The target is small ribosomal subunit protein bS6 from Parafilimonas.

Target sequence: MNNYELMVIFTPVLSDDEFKAVQKKYADFVTENEGSVVHSNPWGLKSLAYPIQKKTTGIYWVLEYSAPSSFNEKLKIQLLRDEQVLRHLVTALDKYAVEYNAKKRSGVPTGIEKVEG

Starting nanobody, numbered sequentially along the chain: EVQLVESGGGQVETGGSLRLSCQASGSTFSIDKVAWFRQRPGKEREFVATISWSSGTTTYGSSVKGRFTISRDNAKSTVYLQMNSLKPEDTAVYYCYALLWFGESWGQGTQVTVSS

Backbone model:
Amino acid sequence: MNNYELMVIFTPVLSDDEFKAVQKKYADFVTENEGSVVHSNPWGLKSLAYPIQKKTTGIYWVLEYSAPSSFNEKLKIQLLRDEQVLRHLVTALDKYAVEYNAKKRSGVPTGIEKVEG
Amino acid sequence: EVQLVESGGGQVETGGSLRLSCQASGSTFSIDKVAWFRQRPGKEREFVATISWSSGTTTYGSSVKGRFTISRDNAKSTVYLQMNSLKPEDTAVYYCYALLWFGESWGQGTQVTVSS
């Protein structure tokens, strides 16, 4: 069991109900595959620092989870097949990154709340 | 490239109606979907409605369902947003947005003000 962070950038043309549904889809996929969701953070509509496919706008979602290392290949296949997904990034978190993220959520001063998109 | 020009904004009383227009020009065959977003004072830009250019399938934000209708006239390369039963909280700059097969385009926005 390892700790990960998934960042997804979705098409900006999602309704609020569709955005909730796609968050649930991937969170459920984690729990259905022996994983646990640590935190779900919908950042919402943001401007990208760099264009993706000549698009500068997207809807950001960040999911912290724990799962077997074999799970991430399944997750990436699902994300690549999803027409709503513009880009994704899975990052492994060490114990210091997990601790940092937990402190940030609890309001301990870290100074990092959002990514300017 | 696609350019978008919004029109039809203005001031209206609570309960009133407005119709916004978004005229697309350029490579309009490259459009996948057209959407309306709005930015209320002090808020981030939010999704309002979208329509598929080819199929006409529509989707609405929960706050506007039943009151707003998005439609298109592909012969005129124009998308409309019919806004009925307007409320003060609908006051915002409304932006037209085109999702393209290879990119995106934003309009400059049109102001809608709903007075009490």

All structures and binding outcomes here are predictions, with no affinity measurements behind them.

What does G to T at binder position 103 do? In the parent, meaning the best design so far, this CDR3 glycine forms a backbone-to-backbone hydrogen bond with target Q53.

Result: Predicted affinity falls sharply. T103 makes no lasting contact, binder L99 leaves target K55, and binder W106 loses target T57. A branched side chain may disfavor a loop shape that glycine allows.

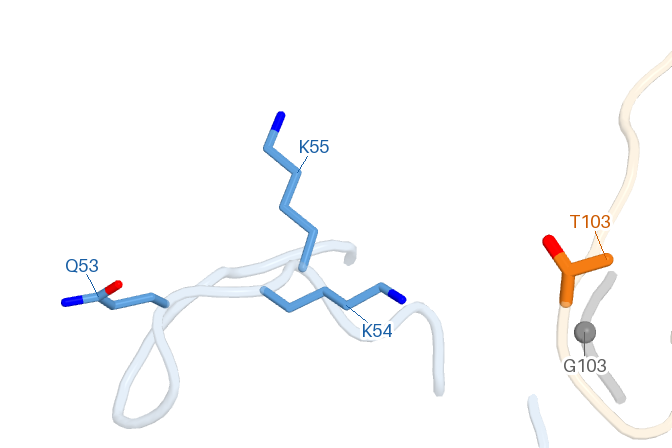
G to T at position 103 near target Q53, K54 and K55, with the old side chain gray, the new one orange and target residues blue. Dashes in these pictures mark polar contacts in a single prediction; only those that persist from model to model count as bonds in the text.

What follows from L to M at position 99 with W to I at position 101? In CDR3, L99 rests against target K55, which W101 only grazes.

Result: Predicted affinity is essentially unchanged, and the parent stays. M99 reaches target V13 as well as K55, while I101 remains peripheral. The large ring at 101 appears dispensable.

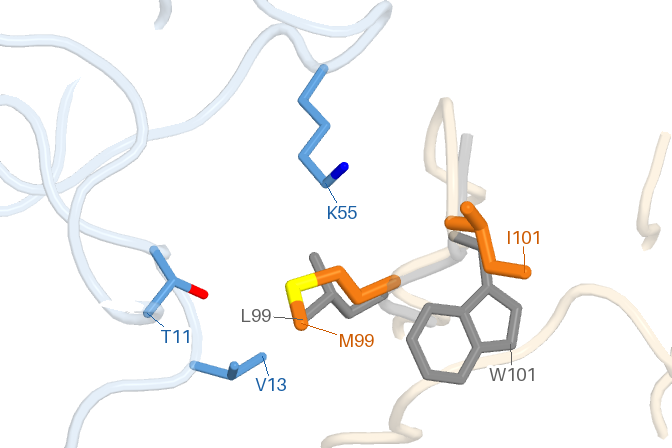
L to M at position 99 and W to I at position 101, with target T11, V13 and K55.

How does T to V at position 50 fare alongside L to V at position 99? T50, in CDR2, brushes target V13, and L99 lies against target K55.

Result: The modelled interaction gets weaker. Both valines meet V13, but position 99 loses K55. Binder R45 also leaves target L45, and binder W106 loses its hydrogen bond to target T57. Valine may be too short at 99, though this pair cannot establish that.

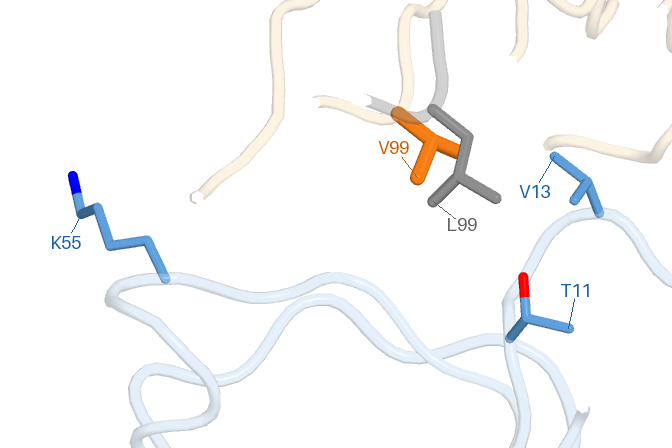
L to V at position 99, with target T11, V13 and K55.

What about L to Y at position 100 and W to Y at position 101? Both original CDR3 residues only skim target K55.

Result: Predicted affinity decreases greatly, and the binder cannot be placed reliably. Such marginal contacts do not explain the loss; the tyrosines may disturb the loop's shape.

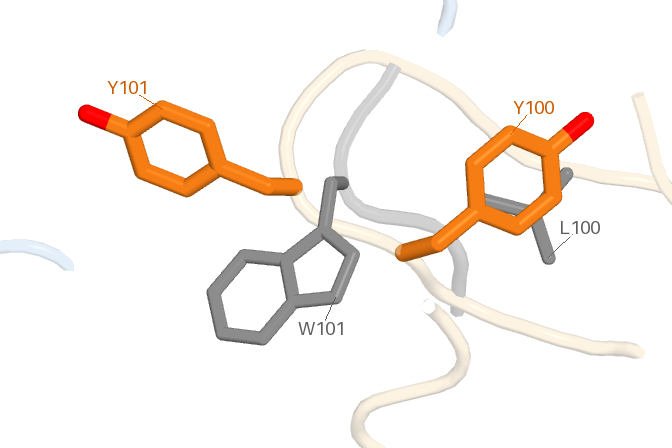
L to Y at position 100 and W to Y at position 101, with no target residue close enough to draw.

What happens with G to K at position 103 and E to Q at position 104? G103 bonds to the backbone of target Q53. E104, also in CDR3, leans on target K55 and hydrogen-bonds to target T56 and T57, including their backbones.

Result: The modelled interaction gets much weaker, with no dependable binding arrangement. Adding a positive charge and removing a negative one may suit this lysine-rich target loop poorly, and losing glycine could also contribute.

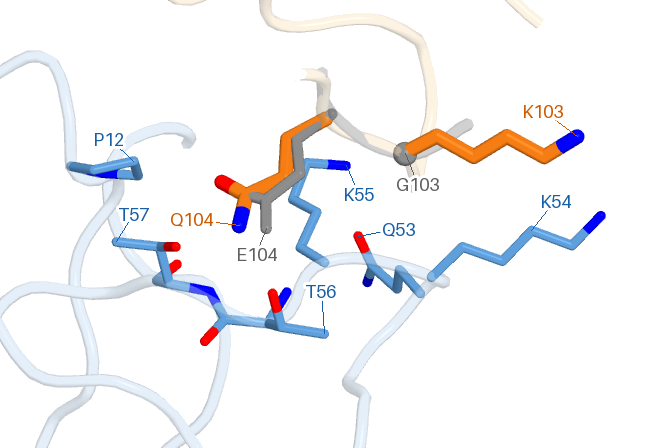
G to K at position 103 and E to Q at position 104, overlaid on the parent's pose beside target P12 and Q53 through T57.

What comes of K to H at position 33 plus E to I at position 104? K33, in CDR1, lightly touches target V13, while E104 bonds to target T56 and T57.

Result: Predicted affinity drops steeply, leaving the binder's position uncertain. Isoleucine's side chain cannot form hydrogen bonds, which makes it the likelier cause, although the edits are not separated.

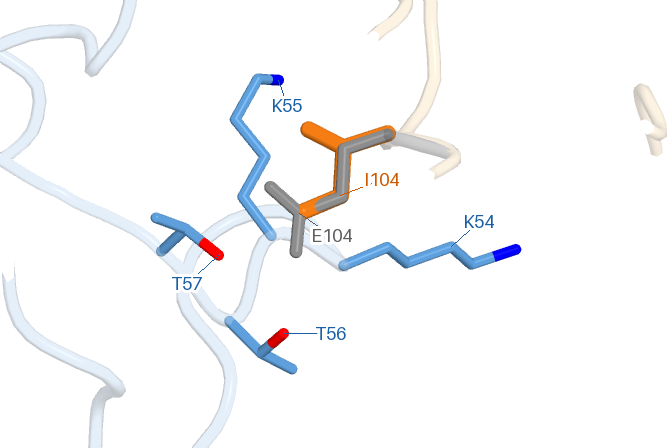
E to I at position 104, overlaid on the parent's pose beside target K54 through T57.

How do L to E at position 99 and E to Q at position 104 work together? Both original residues contact target K55, and E104 also bonds to the neighboring target threonines.

Result: No reliable complex emerges, and predicted affinity is far lower. Moving the negative charge to 99 may put it in mostly nonpolar surroundings while depriving 104 of a strong hydrogen-bond acceptor.

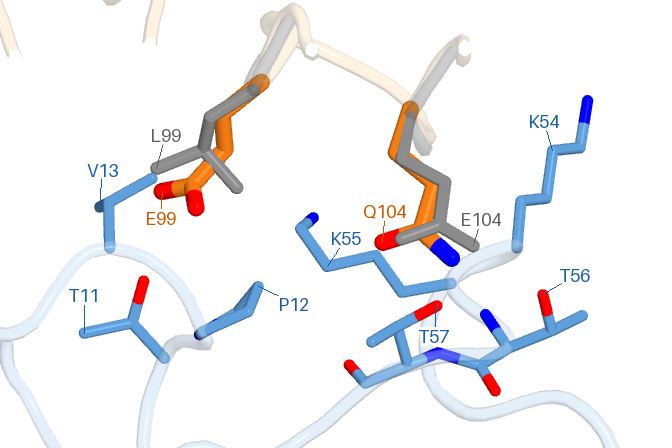
L to E at position 99 and E to Q at position 104, overlaid on the parent's pose beside target T11 through V13 and K54 through T57.

What is the effect of L to R at position 100 with E to A at position 104? L100 sits at the fringe of target K55, and E104 engages target K55 through T57.

Result: The modelled interaction gets far weaker, and its geometry is unresolved. Alanine lacks the acid's bonding atoms, and arginine may repel the target's lysines; either could be responsible.

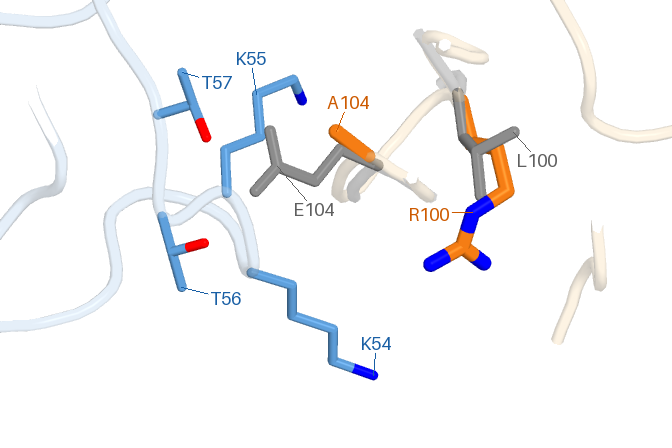
L to R at position 100 and E to A at position 104, overlaid on the parent's pose beside target K54 through T57.

What does E to D at position 104 do alone? The glutamate lies along target K55 and bonds to target T56 and T57.

Result: Predicted affinity rises, and this variant becomes the parent. D104 nestles against K55 and T56 and keeps the hydrogen bonds to T56, though not to T57. The shorter side chain probably fits more snugly while preserving the carboxylate.

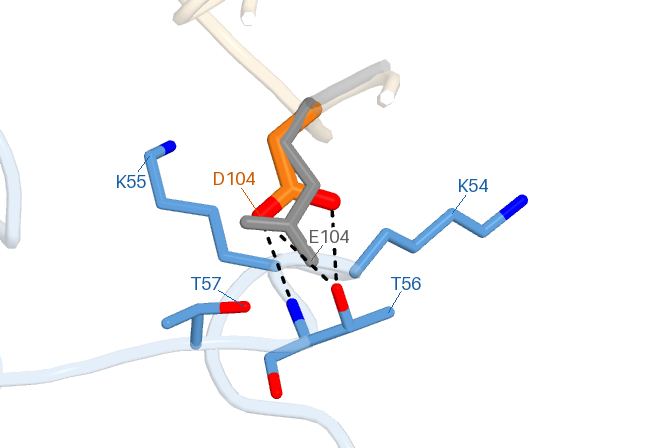
E to D at position 104, with target K54 through T57.

What about T to V at position 50, now by itself? The threonine has only a glancing contact with target V13.

Result: Predicted affinity holds about level, so T50 stays. Valine makes fuller nonpolar contact with V13 without evident benefit. This points toward V99 as the cause of the earlier paired loss, although the parent now differs.

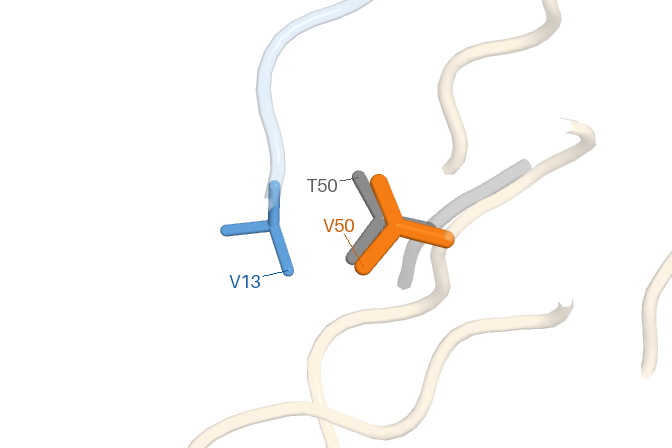
T to V at position 50, with target V13.

How does D to L at position 104 turn out? The aspartate touches target K55 and hydrogen-bonds to target T56.

Result: Predicted affinity falls a long way, and no trustworthy placement remains. Leucine has a similar shape but lacks the charge and side-chain oxygens, suggesting that the acidic group itself matters.

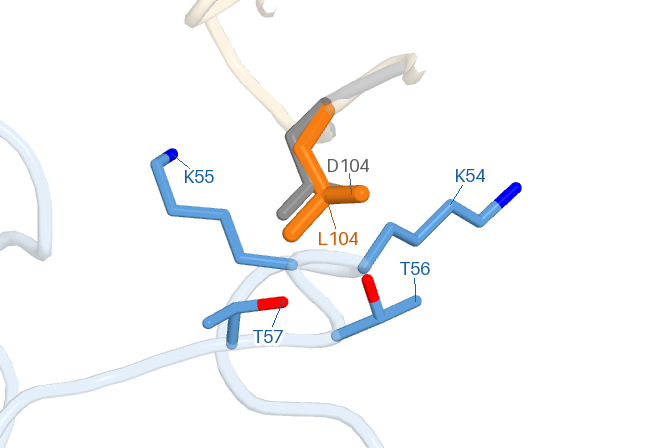
D to L at position 104, overlaid on the parent's pose beside target K54 through T57.

What follows from T to V at position 59 and W to K at position 101? T59, in CDR2, skims target S15 and E18. In this parent, W101 bonds through its backbone to target K55.

Result: The modelled interaction gets stronger, and both edits carry forward. V59 settles against E18, while K101 keeps the backbone bond. Closer contact at 59 or a more water-friendly residue at 101 could account for the gain.

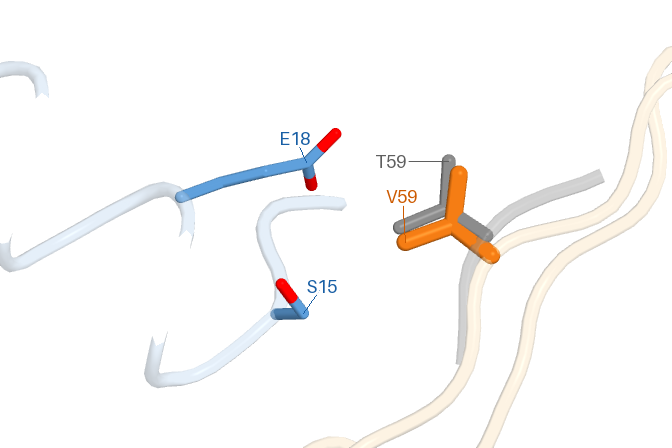
T to V at position 59, with target S15 and E18.

What happens with V to T at position 59 and L to I at position 99? V59 touches target E18, and L99 now lies between target V13 and K55.

Result: Predicted affinity increases, making this variant the parent. The restored T59 again only skims S15 and E18, whereas I99 adds target P12 to its contacts. Isoleucine's branching may fill this nonpolar patch better, but its contribution is not isolated.

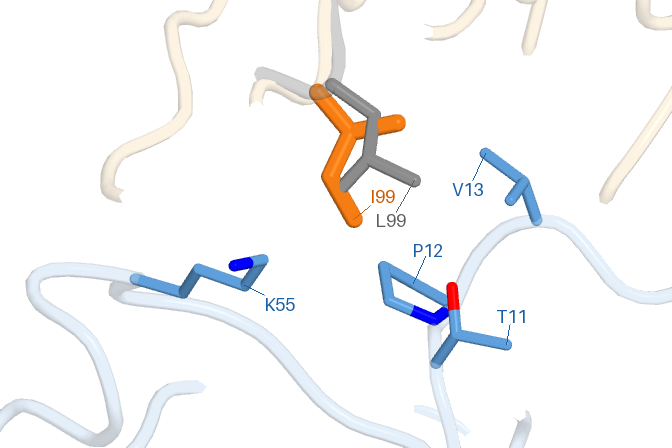
L to I at position 99, with target T11, P12, V13 and K55.

What comes of T to Y at position 59 with F to Y at position 102? T59 borders target S15 and E18, and F102, in CDR3, rests on target Q53.

Result: Predicted affinity decreases sharply, and the binder shifts. Y59 finds no stable partner, and Y102 merely grazes target K55. Binder D32 and K33 engage the target around V13, but framework F37, R45 and F47 lose contact with target P12, L45 and V13, respectively. Bulk at 59 or the hydroxyl at 102 may upset the fit.

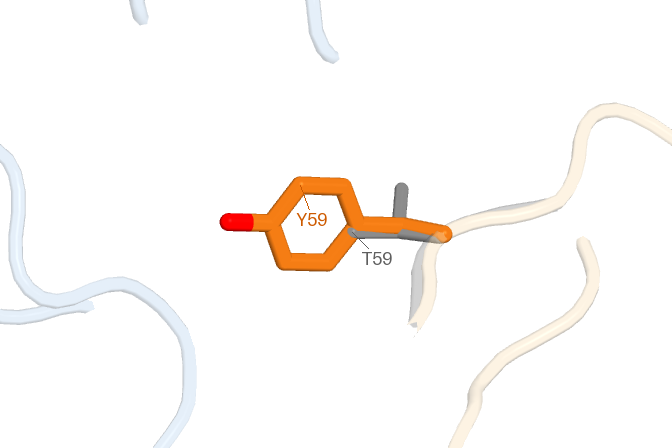
T to Y at position 59, with the parent overlaid on the variant's pose and no target residue close enough to draw.

How does I to L at position 99 fare with G to D at position 103? I99 contacts target P12, V13 and K55, while G103 bonds to the backbone of target Q53.

Result: The modelled interaction gets much weaker. L99 only brushes target T11 and V13, and D103 holds no lasting contact. Binder L100 loses its backbone bond to K55, and binder D104 no longer presses against target T56. Since leucine served in earlier parents, losing glycine is the likelier cause.

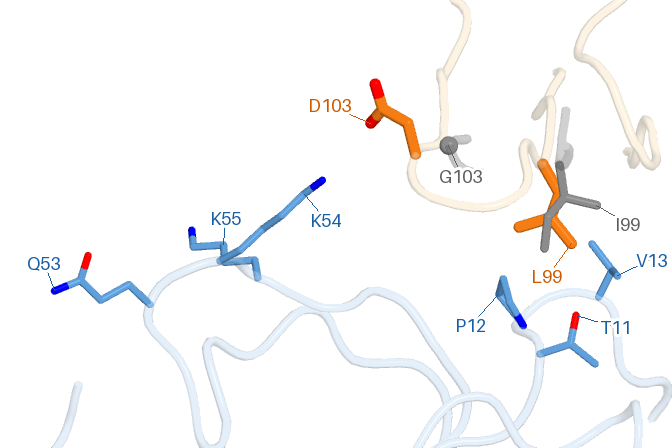
I to L at position 99 and G to D at position 103, with target T11 through V13 and Q53 through K55.

What does K to L at position 101 do? The lysine's backbone hydrogen-bonds to target K55.

Result: Predicted affinity falls, so K101 stays. L101 keeps the same bond, leaving the loss unexplained by contacts. A hydrophobic side chain may be less suitable at this apparently exposed position.

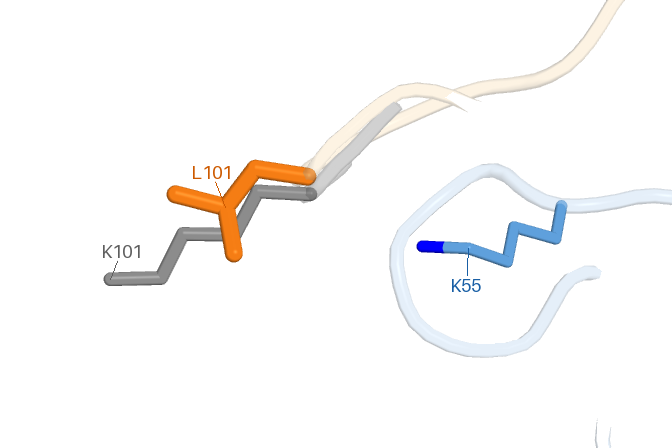
K to L at position 101, with target K55.

The best design carries L to I at position 99, W to K at position 101 and E to D at position 104. Its modelled interface is confident, and its predicted affinity is far above the starting nanobody's.

Final sequence: EVQLVESGGGQVETGGSLRLSCQASGSTFSIDKVAWFRQRPGKEREFVATISWSSGTTTYGSSVKGRFTISRDNAKSTVYLQMNSLKPEDTAVYYCYAILKFGDSWGQGTQVTVSS

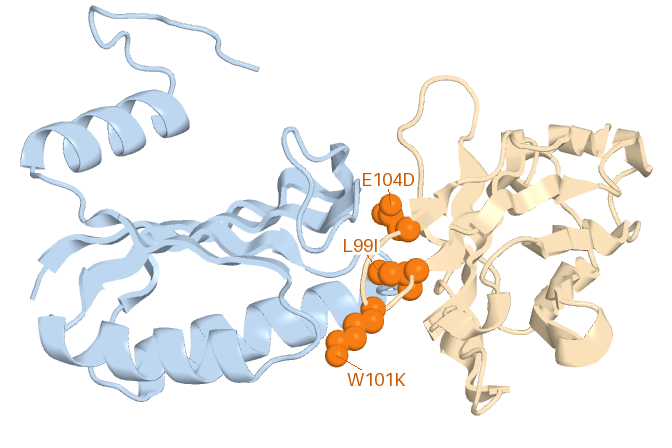
The whole final complex, with the target pale blue, the binder pale orange and the changed side chains as orange spheres.

For this target, the predictions favor a binder whose CDR3 follows target Q53 through T57, with backbone hydrogen bonds from binder positions 100, 101 and 103. They favor glycine at 103 and an acid at 104, preferably aspartate, facing target T56 and T57. Position 99 suits a medium-sized hydrophobic residue such as isoleucine, bridging target P12, V13 and K55, while 101 does better with lysine than leucine.

Other binder contacts remain untested by direct edits. Aromatic F37, F47 and Y97 cover target P12 through S15, F37 and R45 meet target L45, S62 bonds to target D16, and W106 holds target T57. The predictions argue against replacing G103 or removing the acid at 104, and, less specifically, against valine at 99 or paired tyrosines at 100 and 101 or at 59 and 102.